Client: Which surface of the target does this nanobody cover? The target is a DUF503 domain-containing protein.

Target sequence: MRVATARITLRLPQTSSLKDKRRILKSLIARVKHEFNVSISEVDELDNRRMAVLGVAFVSNDGQLNQRVIHRLVALIGHDPEILVEDSQSEVF

Starting nanobody: QVQLVESGGGLVQPGGSLRLSCAASGIILVTNDVGWYRQAPGKQRELVARSEIPYKINYADSVKGRFTISRDNDKSTVYLQMNSLKPEDTAVYYCNIEYYNPRSGRLEDSWGQGTQVTVSS

The two are predicted to dock like this:
Amino acid sequence: MRVATARITLRLPQTSSLKDKRRILKSLIARVKHEFNVSISEVDELDNRRMAVLGVAFVSNDGQLNQRVIHRLVALIGHDPEILVEDSQSEVF
Amino acid sequence: QVQLVESGGGLVQPGGSLRLSCAASGIILVTNDVGWYRQAPGKQRELVARSEIPYKINYADSVKGRFTISRDNDKSTVYLQMNSLKPEDTAVYYCNIEYYNPRSGRLEDSWGQGTQVTVSS
């Protein structure tokens, strides 16, 4: 049994308030959960209206599948015009 | 409910060009690996071109430099530009999309019905 994790750093260049950021992230997280069988939440930069860090985790027994799933998840996030993906770091345990 | 419809096949002389299109519905194209495969009569289906997320593109050796895979995520359409066509390129061409199924946790394939390409003098 393996656990895949990802830490995804986002910039939100058009955001004017923390309320605006929370609206954007809530919508994004709902889309990710609809398309991917993963756990996801904001894990850092909580008080920064222009940035967010998302943590992602899922169970898998195939390291190649884990990378392919993470790449597709990052592609979904980066397709949102209000979001810029700045960095993505992943590990398998 | 994933549906793929290929178009753009036909009869062409050697050295000619064709552009194949694959219209996808019921799927978000940007998150998926896409590809073109072909099958000649009496032969196994073989890879022609594949575009994998994030940016990996592979071509069969026999088509490299002559064929180009591309996609338009906004139109949910995958393309294959085929130049310098040869008689050995004659086959039924199939569009493929490999998608993540969140219910199974697996990568699964969807296929089109195919479009015939015939290269003959």
């Amino acid at each position: 049994m393996r656990v895949a994790t990802a830490r995804i750093t986002l910039r939100l260049p058009q955001t004017s308030s923390l309320k605006d950021k929370r609206r954007i992230l809530k919508s994004l997280i709902a889309r990710v959960k609809h398309e991917f069988n993963v756990s996801i939440s904001e894990v850092d930069e909580l008080d920064n209206r222009r940035m967010a860090v998302l943590g992602v985790a899922f169970v898998s027994n195939d390291g190649q599948l884990n990378q392919r799933v993470i790449h597709r998840l990052v592609a979904l996030i980066g397709h949102d015009p209000e979001i810029l993906v700045e960095d993505s770091q992943s590990e398998v345990f | 409910q994933v549906q793929l419809v290929e178009s753009g096949g036909g009869l062409v002389q050697p050295g000619g060009s064709l552009r194949l299109s694959c219209a996808a519905s019921g799927i978000i194209l940007v998150t998926n690996d896409v590809g073109w495969y072909r099958q000649a009569p009496g032969k196994q289906r073989e890879l022609v071109a594949r575009s994998e997320i994030p940016y990996k593109i592979n071509y069969a050796d026999s088509v490299k430099g002559r064929f180009t895979i591309s996609r338009d995520n906004d139109k949910s359409t995958v393309y294959l530009q085929m130049n310098s066509l040869k008689p050995e390129d004659t086959a039924v061409y199939y569009c493929n999309i490999e998608y993540y199924n969140p219910r199974s946790g697996r990568l699964e394939d969807s296929w089109g019905q195919g479009t015939q390409v015939t290269v003959s003098s």

Consultant: It covers a helical face running from target L65 to H79, including R68 and R72, and a neighboring patch around target E35 and F36. Numbering is sequential along each chain, with no antibody scheme. All structures and binding outcomes here are computed predictions, not laboratory measurements.

Client: Binder V34 has no steady contact, while L107 in CDR3 rests against target L65, R68 and R72. Should I prioritize V34A/L107F?

Consultant: No, predicted binding falls. F107 keeps those neighbors and adds target V69, but binder D33 loses its salt bridge to target R68. The ring may crowd that arginine, or alanine may weaken the support for CDR1; this mutant cannot separate the two.

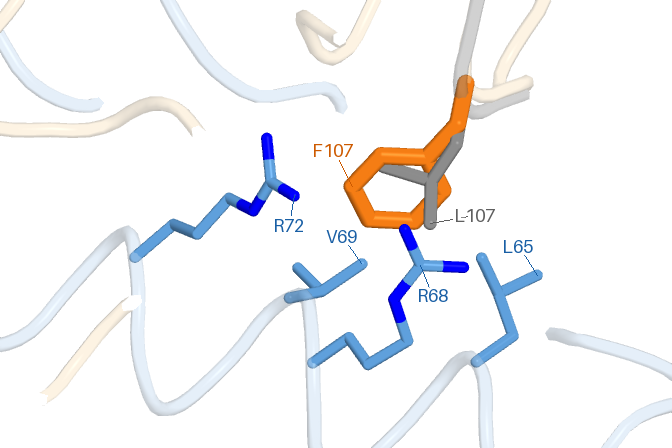
L107F beside target L65, R68, V69 and R72, with the old side chain gray, the new one orange and target residues blue. Only one of the repeated predictions is pictured each time, with dashes for its possible hydrogen bonds; the text follows the consensus of the predictions, so the two can differ.

Client: P102 in CDR3 touches target E35 and F36. Is binding preserved with P102Q?

Consultant: Yes, it is essentially preserved in the prediction. Glutamine keeps both contacts, reaches target N37 and hydrogen bonds to the backbone of target K33. The cost of ordering a flexible, polar side chain may cancel those gains.

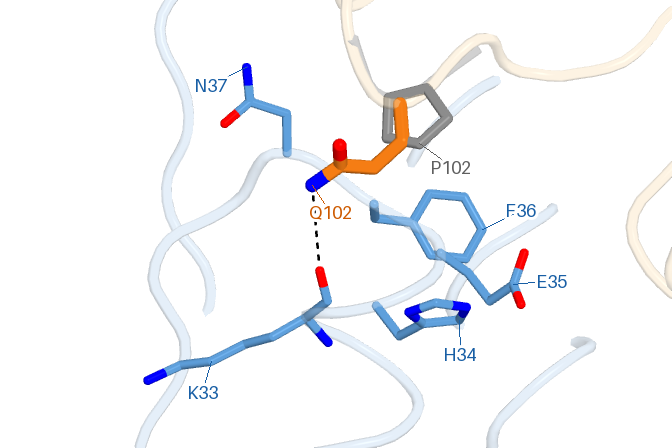
P102Q beside the target stretch from K33 to N37.

Client: I28 in CDR1 lies against target E35 and L76, and binder P102 against target E35 and F36. Does I28V/P102I give better predicted affinity than the parent sequence?

Consultant: Yes, predicted affinity is better, and this becomes the parent sequence. V28 keeps only target E35, while I102 spans target E35, F36 and N37. Broader nonpolar packing around F36 is a plausible reason, though neither change is isolated.

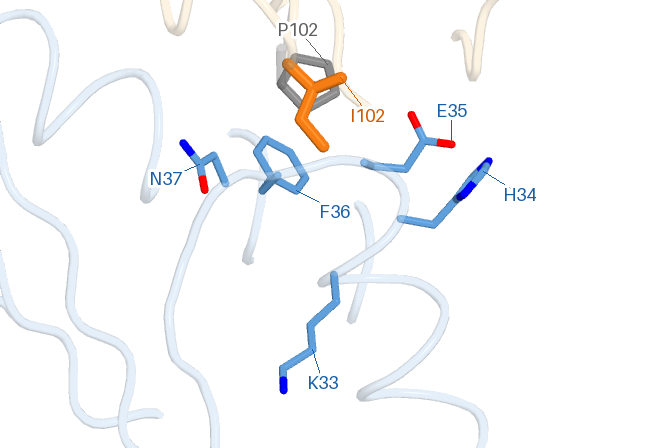
P102I with target K33 through N37.

Client: I53 in CDR2 sits against target H71 and R72, and G105 in CDR3 grazes target L65. Should I prioritize I53G/G105M?

Consultant: No, modelled binding falls. G53 has no steady contact, and M105 meets target N37. Binder P54 leaves target H71, and binder T31 and Y100 lose hydrogen bonds. New contacts from binder N32 to target R72 and binder Y55 to target A75 do not compensate. Removing the isoleucine may let the binder shift, although methionine could contribute.

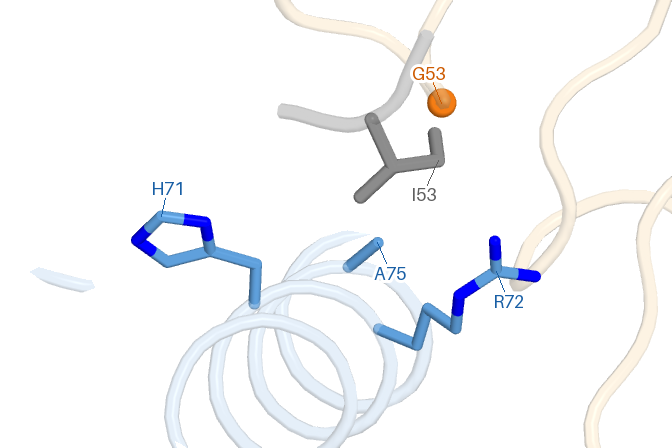
I53G near target H71, R72 and A75.

Client: T31 in CDR1 touches target F36, R72 and L76, with a backbone hydrogen bond to R72. Binder L107 covers target L65, R68 and R72. Is binding preserved with T31S/L107K?

Consultant: No, predicted binding is greatly reduced, with no reliable placement from which to read contacts. Lysine would bring positive charge beside two target arginines, so repulsion seems likely, but losing the threonine methyl may matter too.

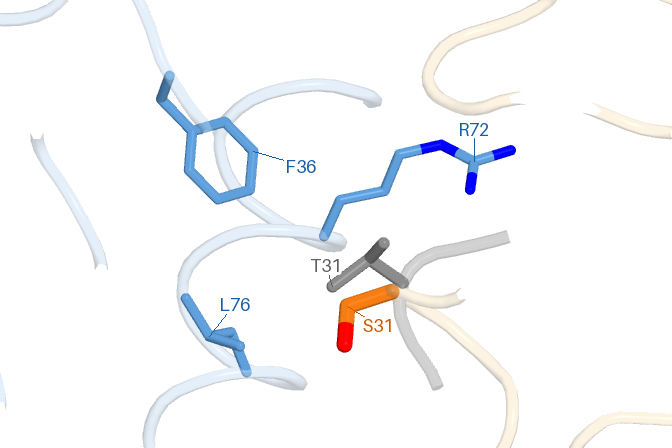
T31S with target F36, R72 and L76.

Client: Binder I102 lies across target E35, F36 and N37. Does I102E improve predicted affinity over the parent sequence?

Consultant: No, expected affinity is far poorer, and the bound arrangement becomes uncertain. Neutral glutamine is tolerated here in the starting sequence, which points to the charge: glutamate probably repels target E35 and is costly to bury against F36.

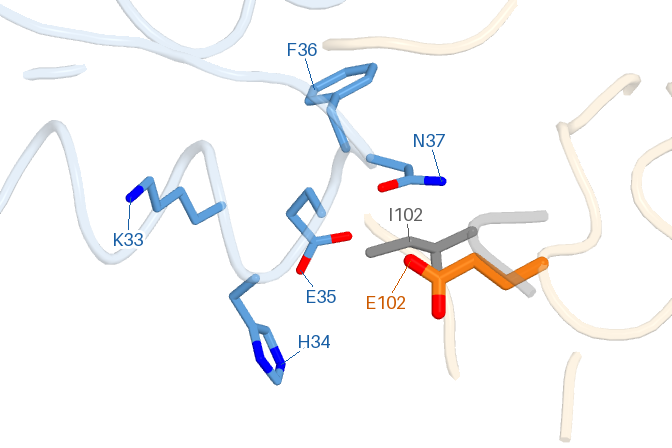
I102E laid onto the parent sequence's pose, beside target K33 through N37.

Client: Y100 in CDR3 contacts target F36 and V69 and hydrogen bonds to the backbone of target N37. Is Y100T one to prioritize?

Consultant: No, computed binding falls sharply, and no convincing complex emerges. Threonine is probably too short to bridge the nonpolar surface between the target's loop and helix.

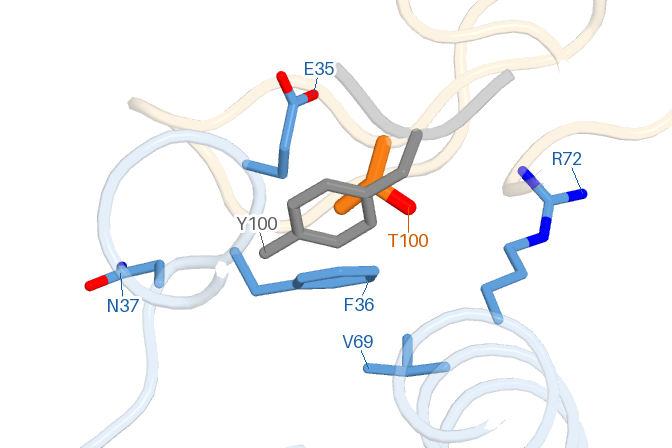
Y100T among target E35, F36, N37, V69 and R72.

Client: E98 in CDR3 forms salt bridges with target R68 and R72, plus a backbone hydrogen bond to R72. Binder L107 touches both arginines and target L65. Does binding survive E98Y/L107W?

Consultant: No, it is predicted to be much weaker, with no dependable pose. Tyrosine removes the charge that complements the arginines, and tryptophan adds bulk in the same area. Either could be responsible.

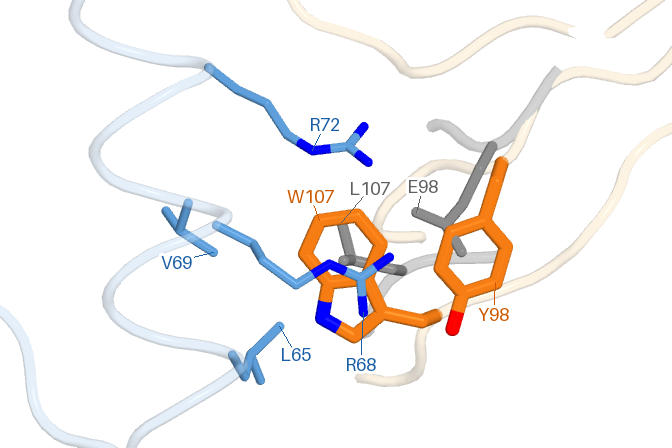
E98Y/L107W laid onto the parent sequence's pose, with target L65, R68, V69 and R72.

Client: V30 in CDR1 rests on target H79, and binder E98 pairs with target R68 and R72. Does V30A/E98D give better predicted affinity?

Consultant: No, modelled affinity is far poorer. D98 keeps the salt bridges and backbone hydrogen bond, while A30 only brushes target A75. Binder V28 leaves target E35, and binder T31 loses target F36 and its hydrogen bond to R72, though binder N32 and D33 gain contacts with that arginine. A smaller CDR1 anchor and a shorter acid may together pull the loop out of position.

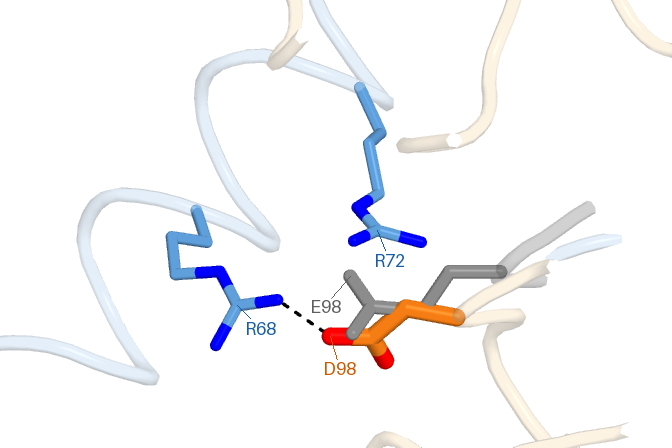
E98D facing target R68 and R72.

Client: Binder V30 touches target H79, and binder I102 touches target E35, F36 and N37. Should I prioritize V30I/I102P?

Consultant: No, predicted binding drops. I30 still meets target H79, but proline gives up target N37. Binder V28 loses target E35, and binder N32 replaces T31 in hydrogen bonding to target R72. This fits a preference for isoleucine at binder position 102, though V30I may share the blame.

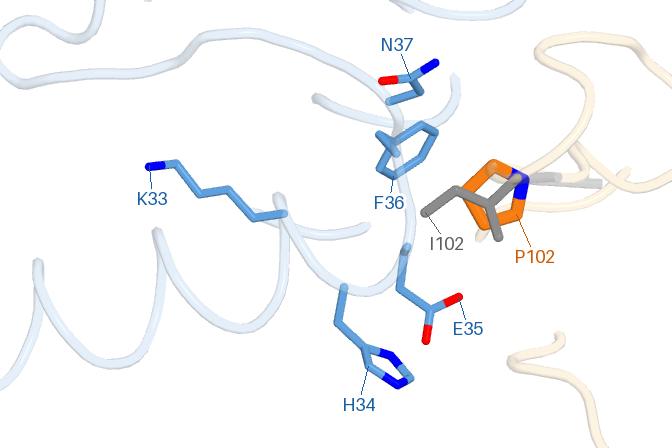
I102P alongside target K33 through N37.

Client: Binder T31 contacts target F36, R72 and L76. Is binding preserved with T31I?

Consultant: Yes, predicted binding is essentially preserved. Isoleucine keeps those neighbors and adds target E35. Its backbone hydrogen bond to target R72 disappears, as does the bond from binder Y100 to target N37, while binder N32 gains one to R72. Gains and losses may balance, and the threonine hydroxyl appears dispensable.

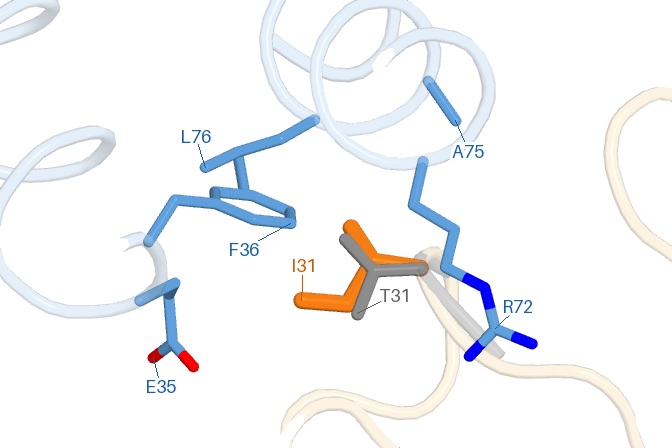
T31I among target E35, F36, R72, A75 and L76.

Client: Returning to binder V30, against target H79, does V30A alone improve predicted affinity?

Consultant: No, computed affinity is poorer. Alanine merely skims target A75 and H79. Binder V28 and T31 lose the same contacts as in V30A/E98D, while T31 gains target A75 and binder N32 bonds to target R72. Valine seems to keep CDR1 seated, and the larger loss in the double mutant suggests E98D carries its own cost.

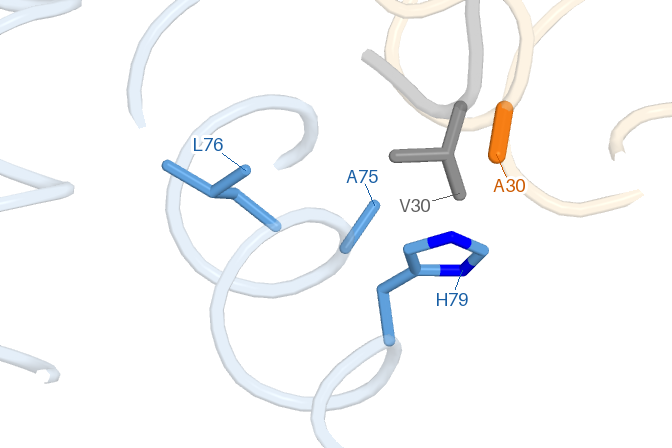
V30A near target A75, L76 and H79.

Client: Binder I53 leans on target H71 and R72. Should I prioritize I53D?

Consultant: No, expected binding falls steeply, and the binder cannot be placed with confidence. An acid near arginine can look attractive, but this position probably needs nonpolar packing against the histidine ring and the arginine's carbon chain.

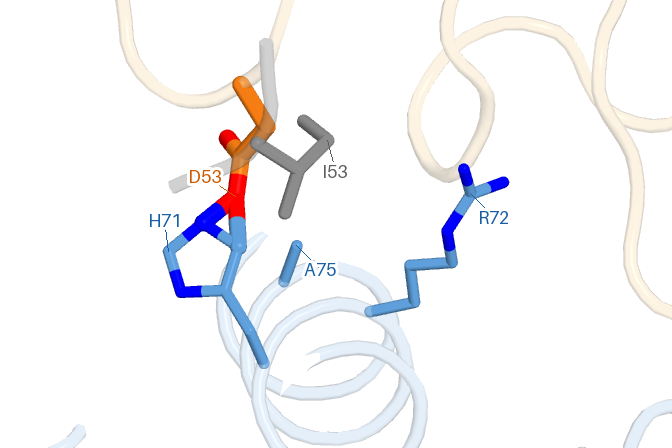
I53D beside target H71, R72 and A75.

Client: Binder Y100 spans target F36 and V69 and bonds to the N37 backbone. Is binding preserved with Y100A?

Consultant: No, it is severely reduced in the prediction, leaving no trustworthy contacts. Together with Y100T, this suggests that a small side chain leaves an important hydrophobic space unfilled.

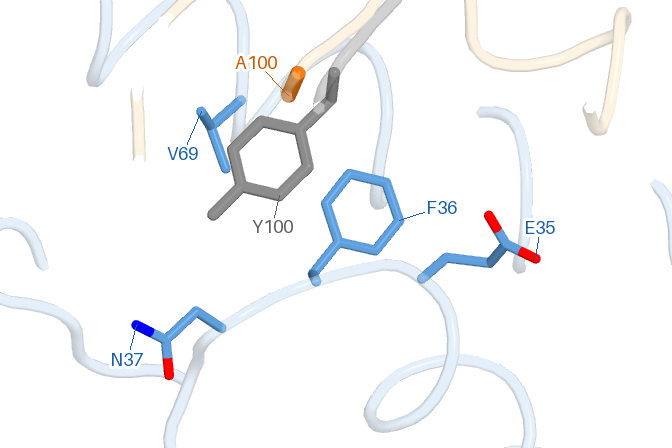
Y100A with target E35, F36, N37 and V69.

Client: Binder V30 contacts target H79, while Y99 in CDR3 hardly reaches target R72. Does V30I/Y99W give better predicted affinity than the parent sequence?

Consultant: No, predicted affinity is poorer. Both positions keep their contacts, but binder V28 loses target E35 and binder N32 gains a hydrogen bond to target R72. Both mutants containing V30I lose that E35 contact, hinting that extra bulk displaces CDR1, though neither isolates the change.

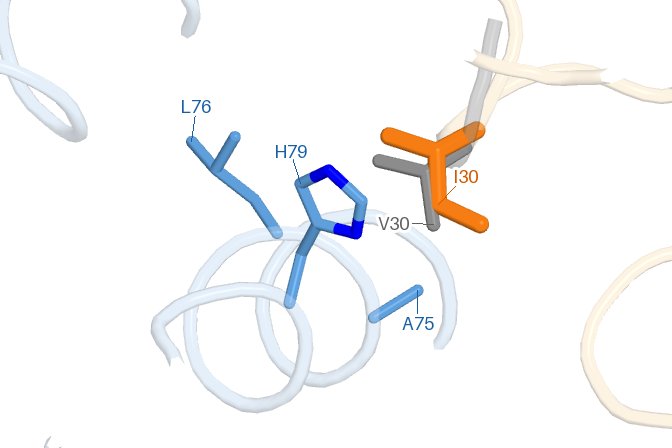
V30I next to target A75, L76 and H79.

Client: N32 in CDR1 makes only glancing contact with target R72. Should I prioritize N32S?

Consultant: Yes, predicted binding rises, and N32S joins the parent sequence. Serine touches target R72 just as lightly, so the contacts do not explain the gain. A smaller residue might suit the loop's shape.

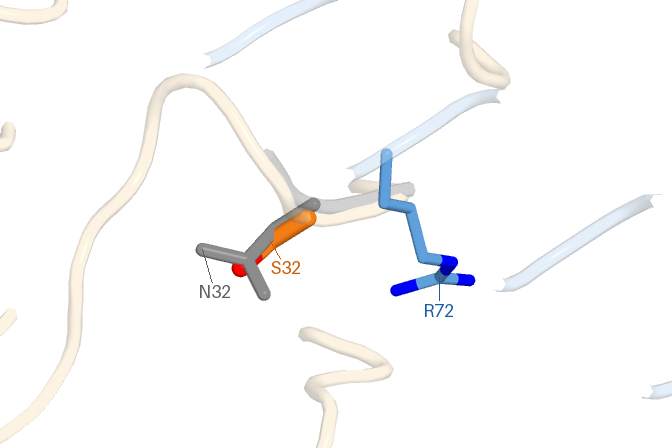
N32S beside target R72.

Client: Binder T31 touches target F36, R72 and L76, with its backbone bond to R72. Binder Y100 now touches target E35, F36 and V69 and bonds to the N37 backbone. Is binding preserved with T31A/Y100F?

Consultant: It is preserved and improved in the prediction, so both changes enter the parent sequence. A31 touches only target R72, while F100 contacts target F36, N37, V69 and, newly, F58. Both hydrogen bonds are gone. Without its hydroxyl, the ring may settle deeper among nonpolar residues, perhaps with alanine making room, but neither change can take sole credit.

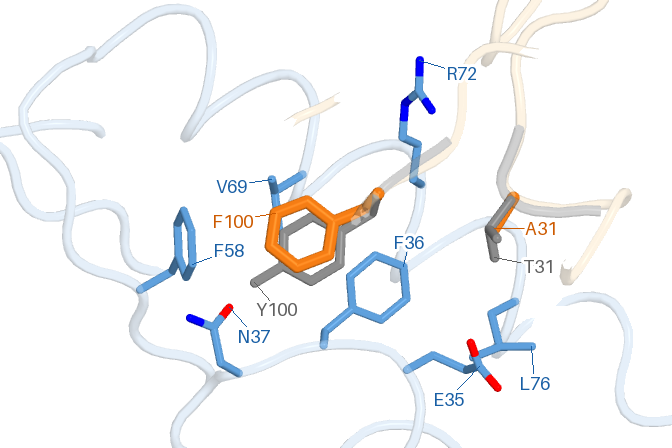
T31A/Y100F among target residues including F36, N37, F58, V69 and R72.

Client: Binder I53 now contacts target H71, R72 and A75, and binder Y99 grazes target R72. Does I53V/Y99W improve predicted affinity?

Consultant: No, modelled affinity is about equal, so the parent sequence stays. V53 keeps target H71 and R72 but loses A75, and W99 remains peripheral. Valine apparently supplies enough packing. The tolerance of Y99W here also casts suspicion on V30I in V30I/Y99W.

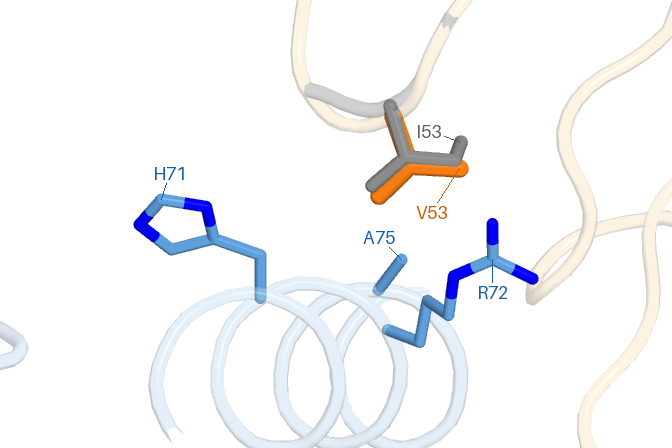
I53V with target H71, R72 and A75.

Client: Which design is best overall?

Consultant: The one carrying I28V/T31A/N32S/Y100F/P102I. It is predicted to bind far better than the start, with a confidently modelled interface that also includes a hydrogen bond from binder framework D74 to target H79.

Final nanobody: QVQLVESGGGLVQPGGSLRLSCAASGIVLVASDVGWYRQAPGKQRELVARSEIPYKINYADSVKGRFTISRDNDKSTVYLQMNSLKPEDTAVYYCNIEYFNIRSGRLEDSWGQGTQVTVSS

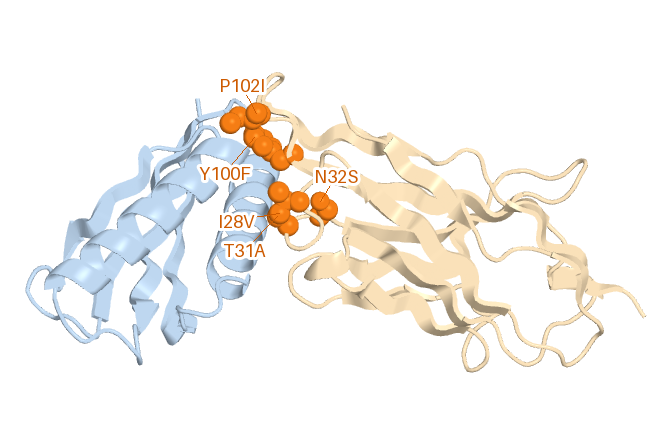
The whole final complex, with the target pale blue, the binder pale orange and side chains that differ from the start as orange spheres.

Client: What does this target want from a binder?

Consultant: The predictions favor acids facing target R68 and R72, surrounded by nonpolar packing. Binder D33 and E98 supply the charge, with glutamate's length apparently useful at 98. Binder position 100 wants an aromatic ring against target F36 and V69, and 102 an uncharged residue, with isoleucine in the best design. Valine suits binder position 30, isoleucine or valine suits 53, and leucine is the safest choice at 107, although its replacements appear only alongside other changes. Serine is favored over asparagine at 32, while 31 accepts varied sizes.

The predictions disfavor small residues at binder position 100, alanine and probably isoleucine at 30, and acids at 53 or 102. Negative charge appears useful where it forms the salt bridges and costly where the binder relies on packing.